The target is mouse Synaptotagmin-like protein 1, specifically its C2 domain.

Target sequence: VRGSVLFSLHYEPGTSELRVQVIQCQGLAAARRRRSDPYVKSYLLPDKQSKRKTSVKKRNLNPIFNETLRHSVQQADLPGRVLSLSVWHRESLGRNIFLGEVEVPLDTWNWDSEATWLPL

Starting binder: PPVITAADFSPEELALFRRVLAEDRRERGLPPIPADISDEELIALIRAQPGFDPDDFYEWLDEQ

Computed backbone of the complex, before any changes:
């Protein structure tokens, strides 16, 4: 597991959404043949049923996504949740290879923060 | 995401899956697929792959 992910978080009360802007990853491990086709999965734990994911960036160890993933959640429930961002290489036939993960407890998140790098 | 079954796919799609799975297994140094594998057994092998995700399967298929 290598690399880091850059993201920002915004809660929109008007739509009751946590908005996760997945901006980029850098320095990802190669899954096969010196390359990866990465994408990012987002879960708002403990809920494992509301998966969100970015598009796949083919043949790129430093993908730029600039994609916003939206989770429906009440603002009062946010402190009990942990954001999981996991990075995967997409293979053929639906096989995926894990490239790393960050978990972000939301009870202590600084909601004024700018885009943040975390190591995978 | 829905479970995939052989009934969900055309014969042309199933032939594609056989070819791609065989090539992937060869590149990974795994034993070849039995030549007499049924369509449903093929789908079961695909579902059993480590890290299999049906949403990603359909996205891959749409790109073919």
């Amino acid at each position: 597991v290598r690399g880091s992910v850059l993201f920002s978080l915004h809660y929109e009360p008007g739509t009751s959404e946590l908005r996760v802007q997945v901006i980029q990853c850098q320095g990802l491990a190669a899954a096969r043949r010196r390359r990866s086709d990465p994408y990012v999965k987002s879960y708002l734990l403990p809920d494992k049923q509301s998966k969100r994911k970015t598009s796949v960036k083919k043949r790129n160890l430093n993908p730029i996504f600039n994609e916003t993933l939206r989770h429906s959640v009440q603002q009062a429930d946010l402190p009990g949740r942990v954001l999981s961002l996991s990075v995967w290489h997409r293979e053929s036939l639906g096989r995926n290879i894990f490239l790393g993960e960050v978990e972000v407890p939301l009870d202590t998140w600084n909601w004024d923060s700018e885009a943040t790098w975390l190591p995978l | 995401p829905p479970v995939i079954t052989a009934a969900d796919f055309s014969p042309e799609e199933l032939a594609l899956f056989r070819r791609v799975l065989a090539e992937d297994r060869r590149e990974r140094g795994l034993p070849p697929i039995p030549a007499d594998i049924s369509d449903e057994e093929l789908i079961a092998l695909i579902r059993a792959q480590p890290g299999f995700d049906p949403d990603d399967f359909y996205e891959w298929l749409d790109e073919q």

All structures and binding effects here are computed predictions, not laboratory measurements.

## Trial 1: F52→T

Problem: Does F52→T, in a binder loop, weaken or strengthen predicted binding?

Solution: Neither, so the starting design remains the reference, the best design so far. Phenylalanine rests against target L93 and G94, whereas the smaller threonine only grazes them and R95. Binder Q49 also loses its hydrogen bond to the target L93 backbone. Neither interaction appears essential.

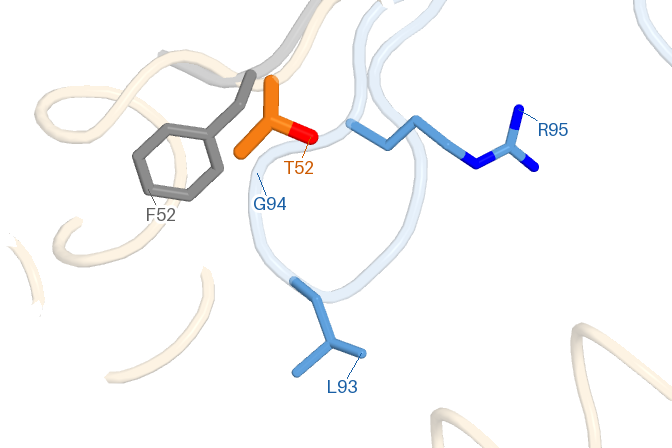
F52→T beside target L93, G94 and R95, with the old side chain gray, the new one orange and target residues blue. Here and below, any dashes link polar atoms that lie close in one sampled model; the text counts only contacts that most of the models share.

## Trial 2: F17→L

Problem: What would you expect from F17→L in the binder's first helix?

Solution: Expect roughly unchanged binding, and the reference stays. The phenylalanine ring lies against target L93, which leucine scarcely reaches. Several other binder side chains surround L93 and may make up for the looser fit.

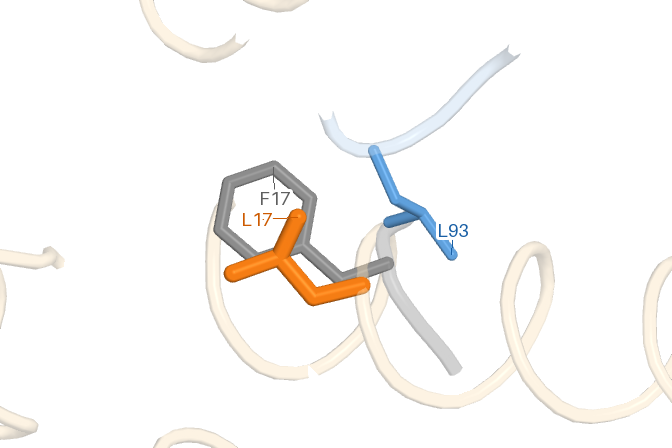
F17→L, shown with target L93.

## Trial 3: E27→W

Problem: What is the expected affinity change for E27→W in the first helix?

Solution: None to speak of, and the substitution is not kept. Glutamate forms a salt bridge with target R33, while tryptophan leans against target R32 instead. Aromatic rings often pair well with arginine, so one contact may offset the other.

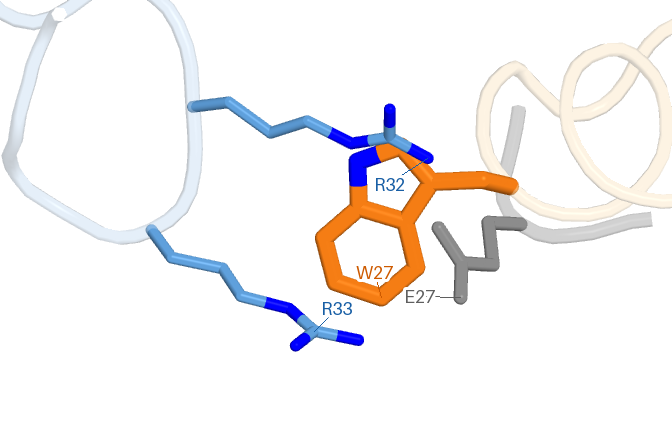
E27→W, shown with target R32 and R33.

## Trial 4: L21→R

Problem: What does L21→R, in the first helix, do to predicted affinity?

Solution: It leaves it about the same, so the reference stands. Arginine touches target L93 as leucine does, perhaps because its long hydrocarbon stem can stand in for a nonpolar side chain. Elsewhere, binder E59 loses its salt bridge to target R90 at no evident cost.

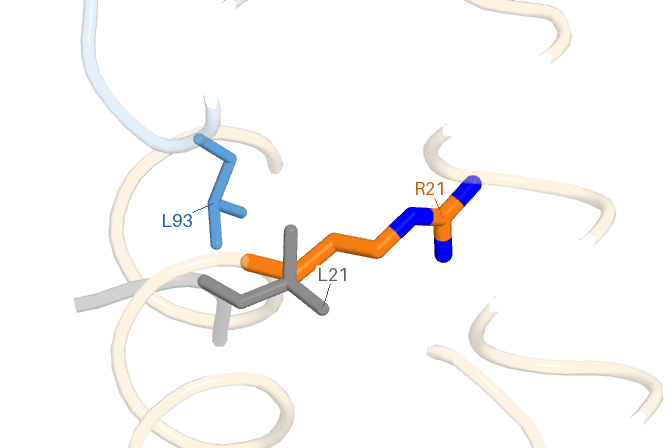
L21→R, shown with target L93.

## Trial 5: E59→N

Problem: Does E59→N, in the third helix, weaken or strengthen modelled binding?

Solution: It weakens it, and E59 stays. Glutamate forms salt bridges with target K53 and R90, which neutral asparagine cannot do. The variant has no reliably predicted position on the target, however, so the cause is uncertain.

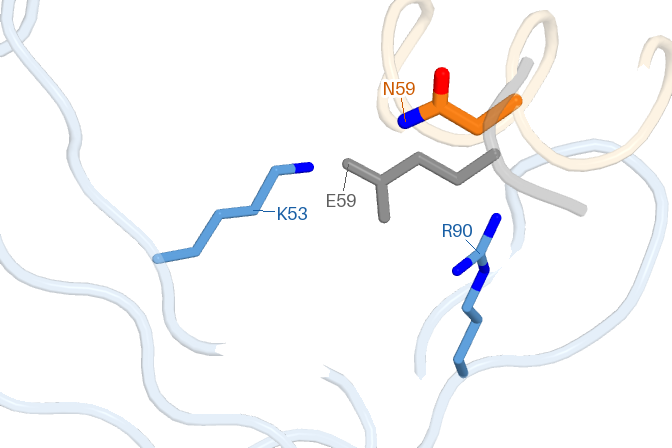
E59→N, shown with target K53 and R90.

## Trial 6: F57→I

Problem: What would you expect if the third helix carried F57→I?

Solution: Expect much the same binding, with no change of reference. Phenylalanine contacts target L93 and G94, and isoleucine keeps only L93. A nonpolar contact with that leucine seems to be enough, even without a ring.

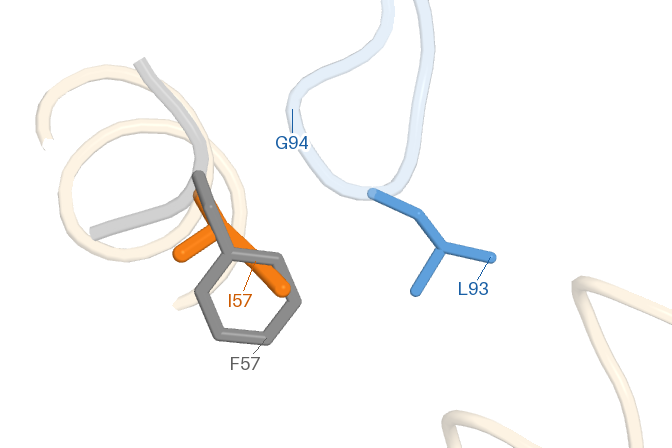
F57→I, shown with target L93 and G94.

## Trial 7: P50→T

Problem: What affinity change is expected for P50→T, in the loop before the third helix?

Solution: A large decrease, so P50 stays. Proline only brushes target R95 and N96, and the threonine variant cannot be placed with confidence. Such light contacts do not explain the loss. Proline restricts the backbone, so it may hold this loop in a shape that fits the target.

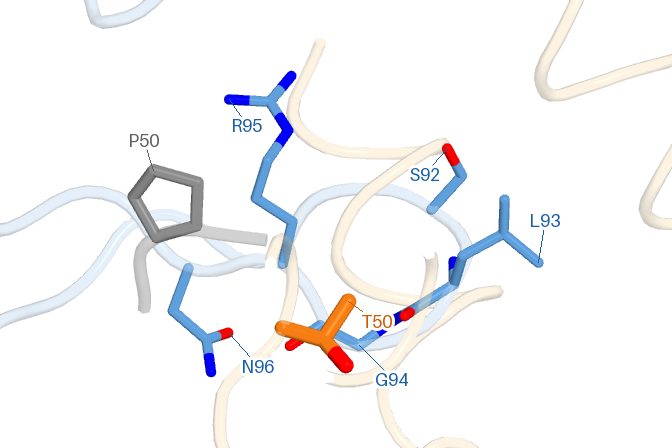
P50→T laid onto the earlier design's pose, with target S92 through N96.

## Trial 8: W60→S

Problem: What does W60→S, in the third helix, do to computed affinity?

Solution: It lowers it sharply, and the reference is unchanged. Tryptophan lies against target S92 and L93, while the serine variant has no dependable bound arrangement. A small polar side chain probably cannot replace the broad surface of the ring.

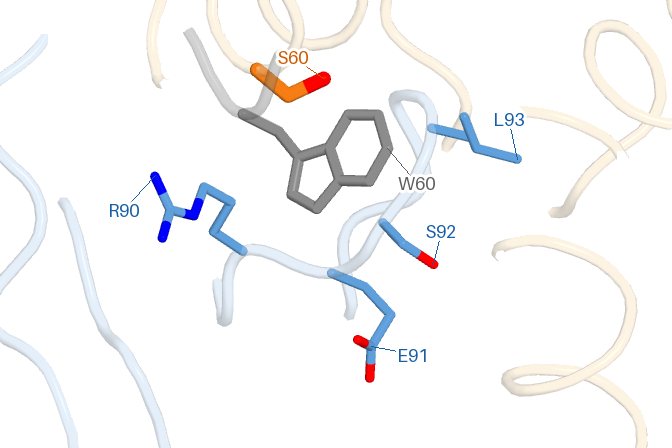
W60→S, shown with target R90, E91, S92 and L93.

## Trial 9: W60→H

Problem: Does W60→H, at the same helix position, weaken or strengthen predicted binding?

Solution: It weakens it greatly and is set aside. With histidine replacing the tryptophan that meets target S92 and L93, the binder's placement is again uncertain. An aromatic ring alone seems insufficient, perhaps because histidine is smaller and more polar.

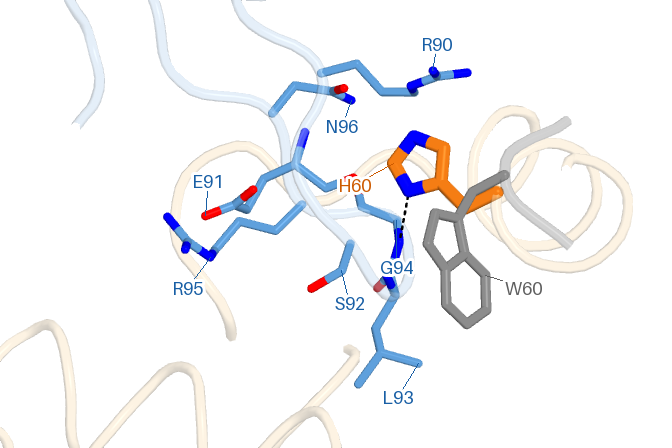
W60→H, shown with target R90 through N96.

## Trial 10: D53→T

Problem: What would you expect from D53→T, in the loop before the third helix?

Solution: Expect weaker binding, so D53 stays. Aspartate forms salt bridges with target K41 and K51, and its backbone hydrogen bonds to that of target G94. The variant's contacts cannot be predicted reliably, but losing the negative charge beside these lysines is a plausible cause.

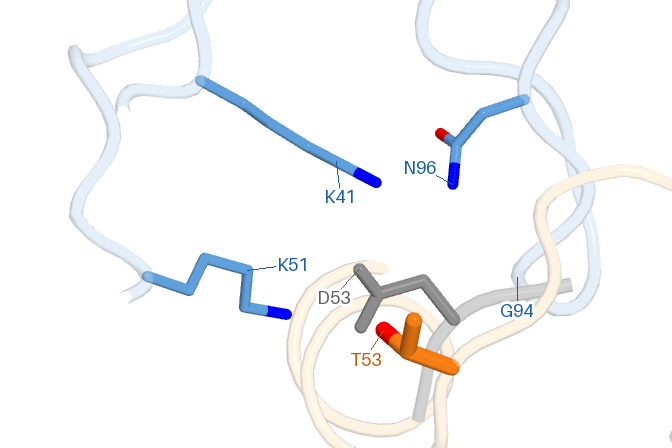
D53→T, shown with target K41, K51, G94 and N96.

## Trial 11: F17→Q

Problem: What is the expected affinity change for F17→Q in the first helix?

Solution: Hardly any, and the reference holds. Glutamine, although polar, keeps phenylalanine's contact with target L93, suggesting that this design can manage without the ring. Binder Q49 loses its hydrogen bond to the target L93 backbone, again without evident cost.

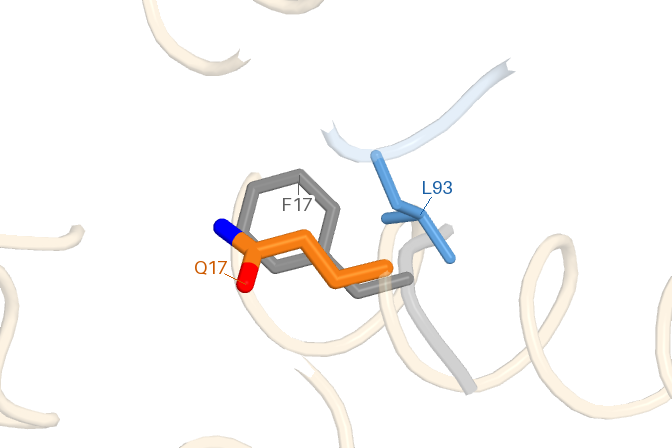
F17→Q, shown with target L93.

## Trial 12: W60→Q

Problem: What does W60→Q, in the third helix, do to predicted affinity?

Solution: It lowers it, and W60 stays. Flexible, polar glutamine lacks the flat face that tryptophan offers target S92 and L93, and no trustworthy bound structure emerges. The loss is milder than with serine or histidine, but all three suggest a need for a large hydrophobic surface.

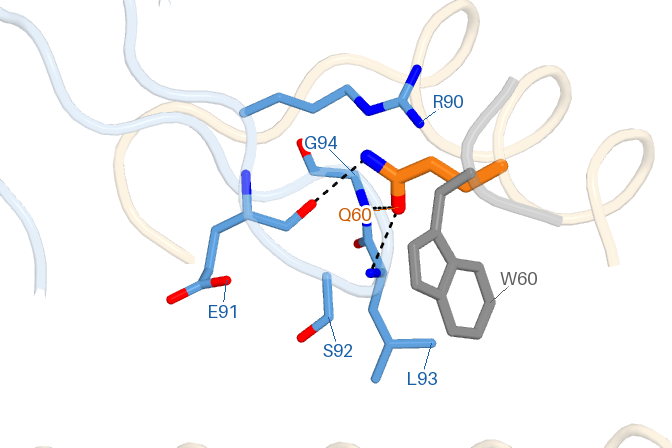
W60→Q, shown with target R90 through G94.

## Trial 13: Q49→A

Problem: Does Q49→A, in the loop after the second helix, weaken or strengthen modelled binding?

Solution: It strengthens it, and this variant becomes the reference. Alanine keeps glutamine's contact with target R95 but gives up the hydrogen bond to the target L93 backbone. Binder R28 also stops packing against target R95, binder F52 loses its contact with target L93, and binder E59 loses its salt bridge to target R90.

These losses do not explain a gain. Possibly a small side chain lets the loop settle more comfortably, without the cost of immobilizing a polar glutamine.

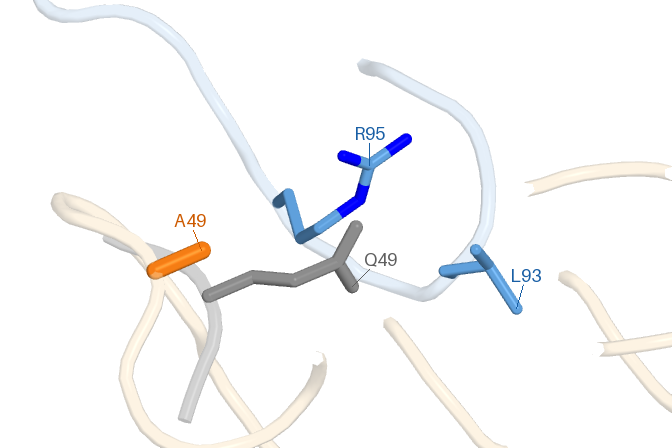
Q49→A, shown with target L93 and R95.

## Trial 14: F17→L with A49

Problem: What would you expect from F17→L in the first helix, now that the reference carries A49?

Solution: Expect weaker binding, so F17 stays. As in trial 2, leucine only skims target L93 where phenylalanine fits against it, so this contact alone does not explain the different outcome. With binder positions 49 and 52 less engaged with L93, position 17 may matter more.

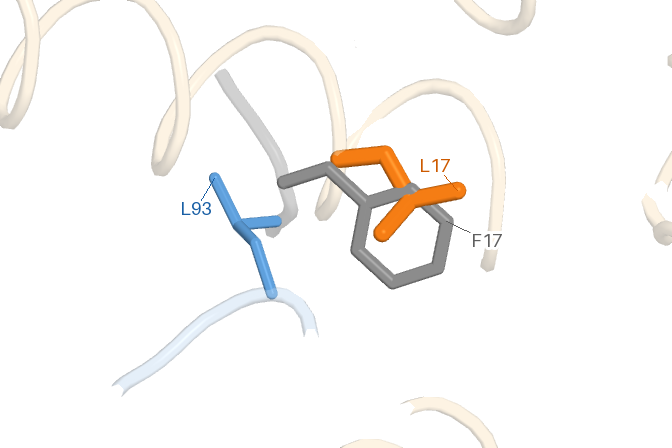
F17→L, shown with target L93.

## Trial 15: E59→R

Problem: What affinity change is expected for E59→R in the third helix?

Solution: Essentially none, and it is not carried forward. The salt bridge to target K53 gives way to a positive charge near target K53 and R90, which should repel. Meanwhile target R95 gains contact with binder L21, a hydrogen bond from binder R28 to its backbone, and a hydrogen bond with the binder I46 backbone. These gains may offset the repulsion. Asparagine fares worse on the starting design, so charge alone does not account for this position.

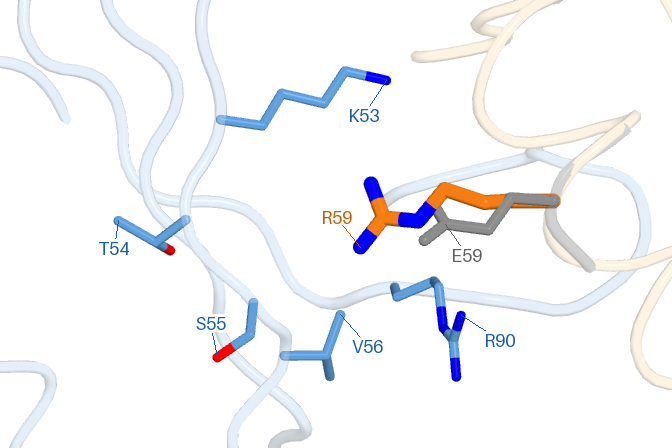
E59→R, shown with target K53, T54, S55, V56 and R90.

## Trial 16: F52→Y

Problem: What does F52→Y, in the loop before the third helix, do to computed affinity?

Solution: It raises it, and Y52 joins A49 in the reference. Phenylalanine sits against target G94, whereas tyrosine makes only glancing contact with target L93, G94, R95 and N96. The contacts offer no clear reason for the gain, though a ring with a hydroxyl may suit the polar edge of this target loop.

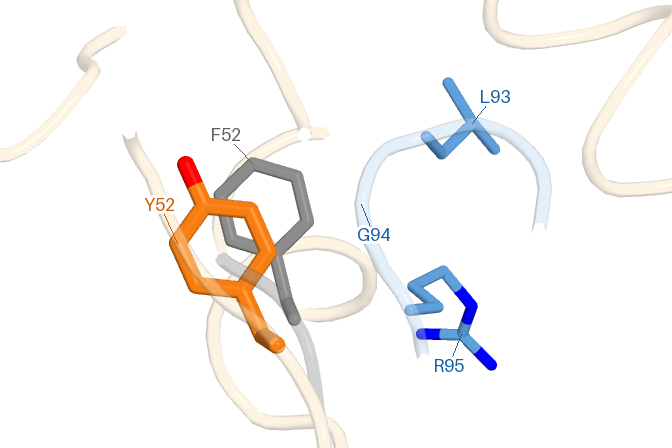
F52→Y, shown with target L93, G94 and R95.

## Trial 17: D8→M

Problem: Does D8→M, in the loop before the first helix, weaken or strengthen predicted binding?

Solution: It strengthens it, and M8 enters the reference. Neither residue touches the target consistently, so contacts do not explain the result. Replacing a charge with a nonpolar side chain might act indirectly, through the binder's own fold.

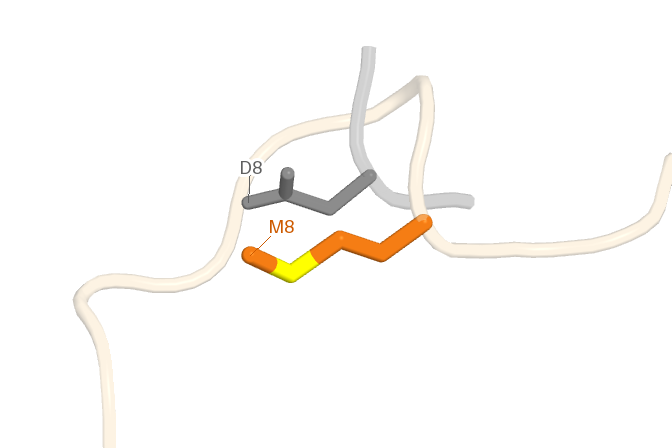
D8→M, with no target residue close enough to be drawn.

## Trial 18: G51→H

Problem: What would you expect from G51→H, in the loop before the third helix?

Solution: Expect weaker binding, so G51 stays. Glycine's backbone hydrogen bonds to that of target N96, while histidine touches target W88 instead. Binder Y52 gains contact with target G94, but target R95 loses its contact with binder L21 and its backbone hydrogen bond with binder R28. Binder R25 also ceases to sit near the like charge of R95. Glycine's small size and flexibility probably allow a close backbone fit that is worth more than the new contacts.

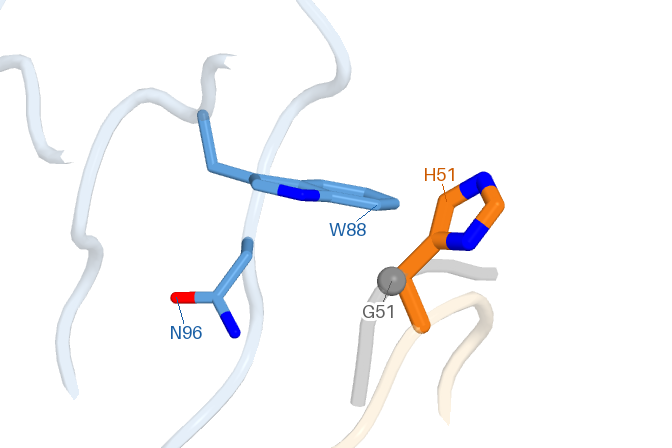
G51→H, shown with target W88 and N96.

## What this target wants

The best design carries D8→M, Q49→A and F52→Y. It is predicted to bind far better than the start, with a confidently modelled interface.

Final binder: PPVITAAMFSPEELALFRRVLAEDRRERGLPPIPADISDEELIALIRAAPGYDPDDFYEWLDEQ

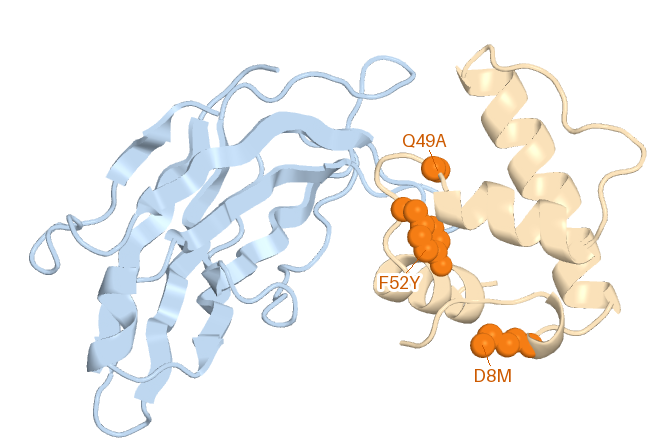
The whole final complex, with the target pale blue, the binder pale orange and the side chains changed by D8→M, Q49→A and F52→Y as orange spheres.

The predictions favor a hydrophobic cradle around target L93, built from binder F17, V20, L21, I46, F57 and W60. The large ring of W60 looks especially important. Positions 17, 21 and 57 tolerate some change in the starting design, but phenylalanine is favored over leucine at 17 once A49 is present.

Around this cradle, the modelled interface pairs acidic side chains with the target's positive charges. Binder D24 meets target R32 and R95, and binder E27 meets target R32 and R33. Binder D53, D55, D56 and E59 serve the patch formed by target K41, K51 and K53, while binder E63 meets target R90. Among those tested, D53 makes the clearest case for a negative charge. E27 is replaceable, and the evidence at E59 is mixed.

In the binder loop that runs along target G94 to N96, the predictions favor a small alanine at 49, a rigid proline at 50, glycine at 51 and tyrosine at 52. Away from the interface, they favor methionine at 8. They argue against smaller polar residues at 60, threonine at 50 or 53, asparagine at 59 and a bulky histidine at 51.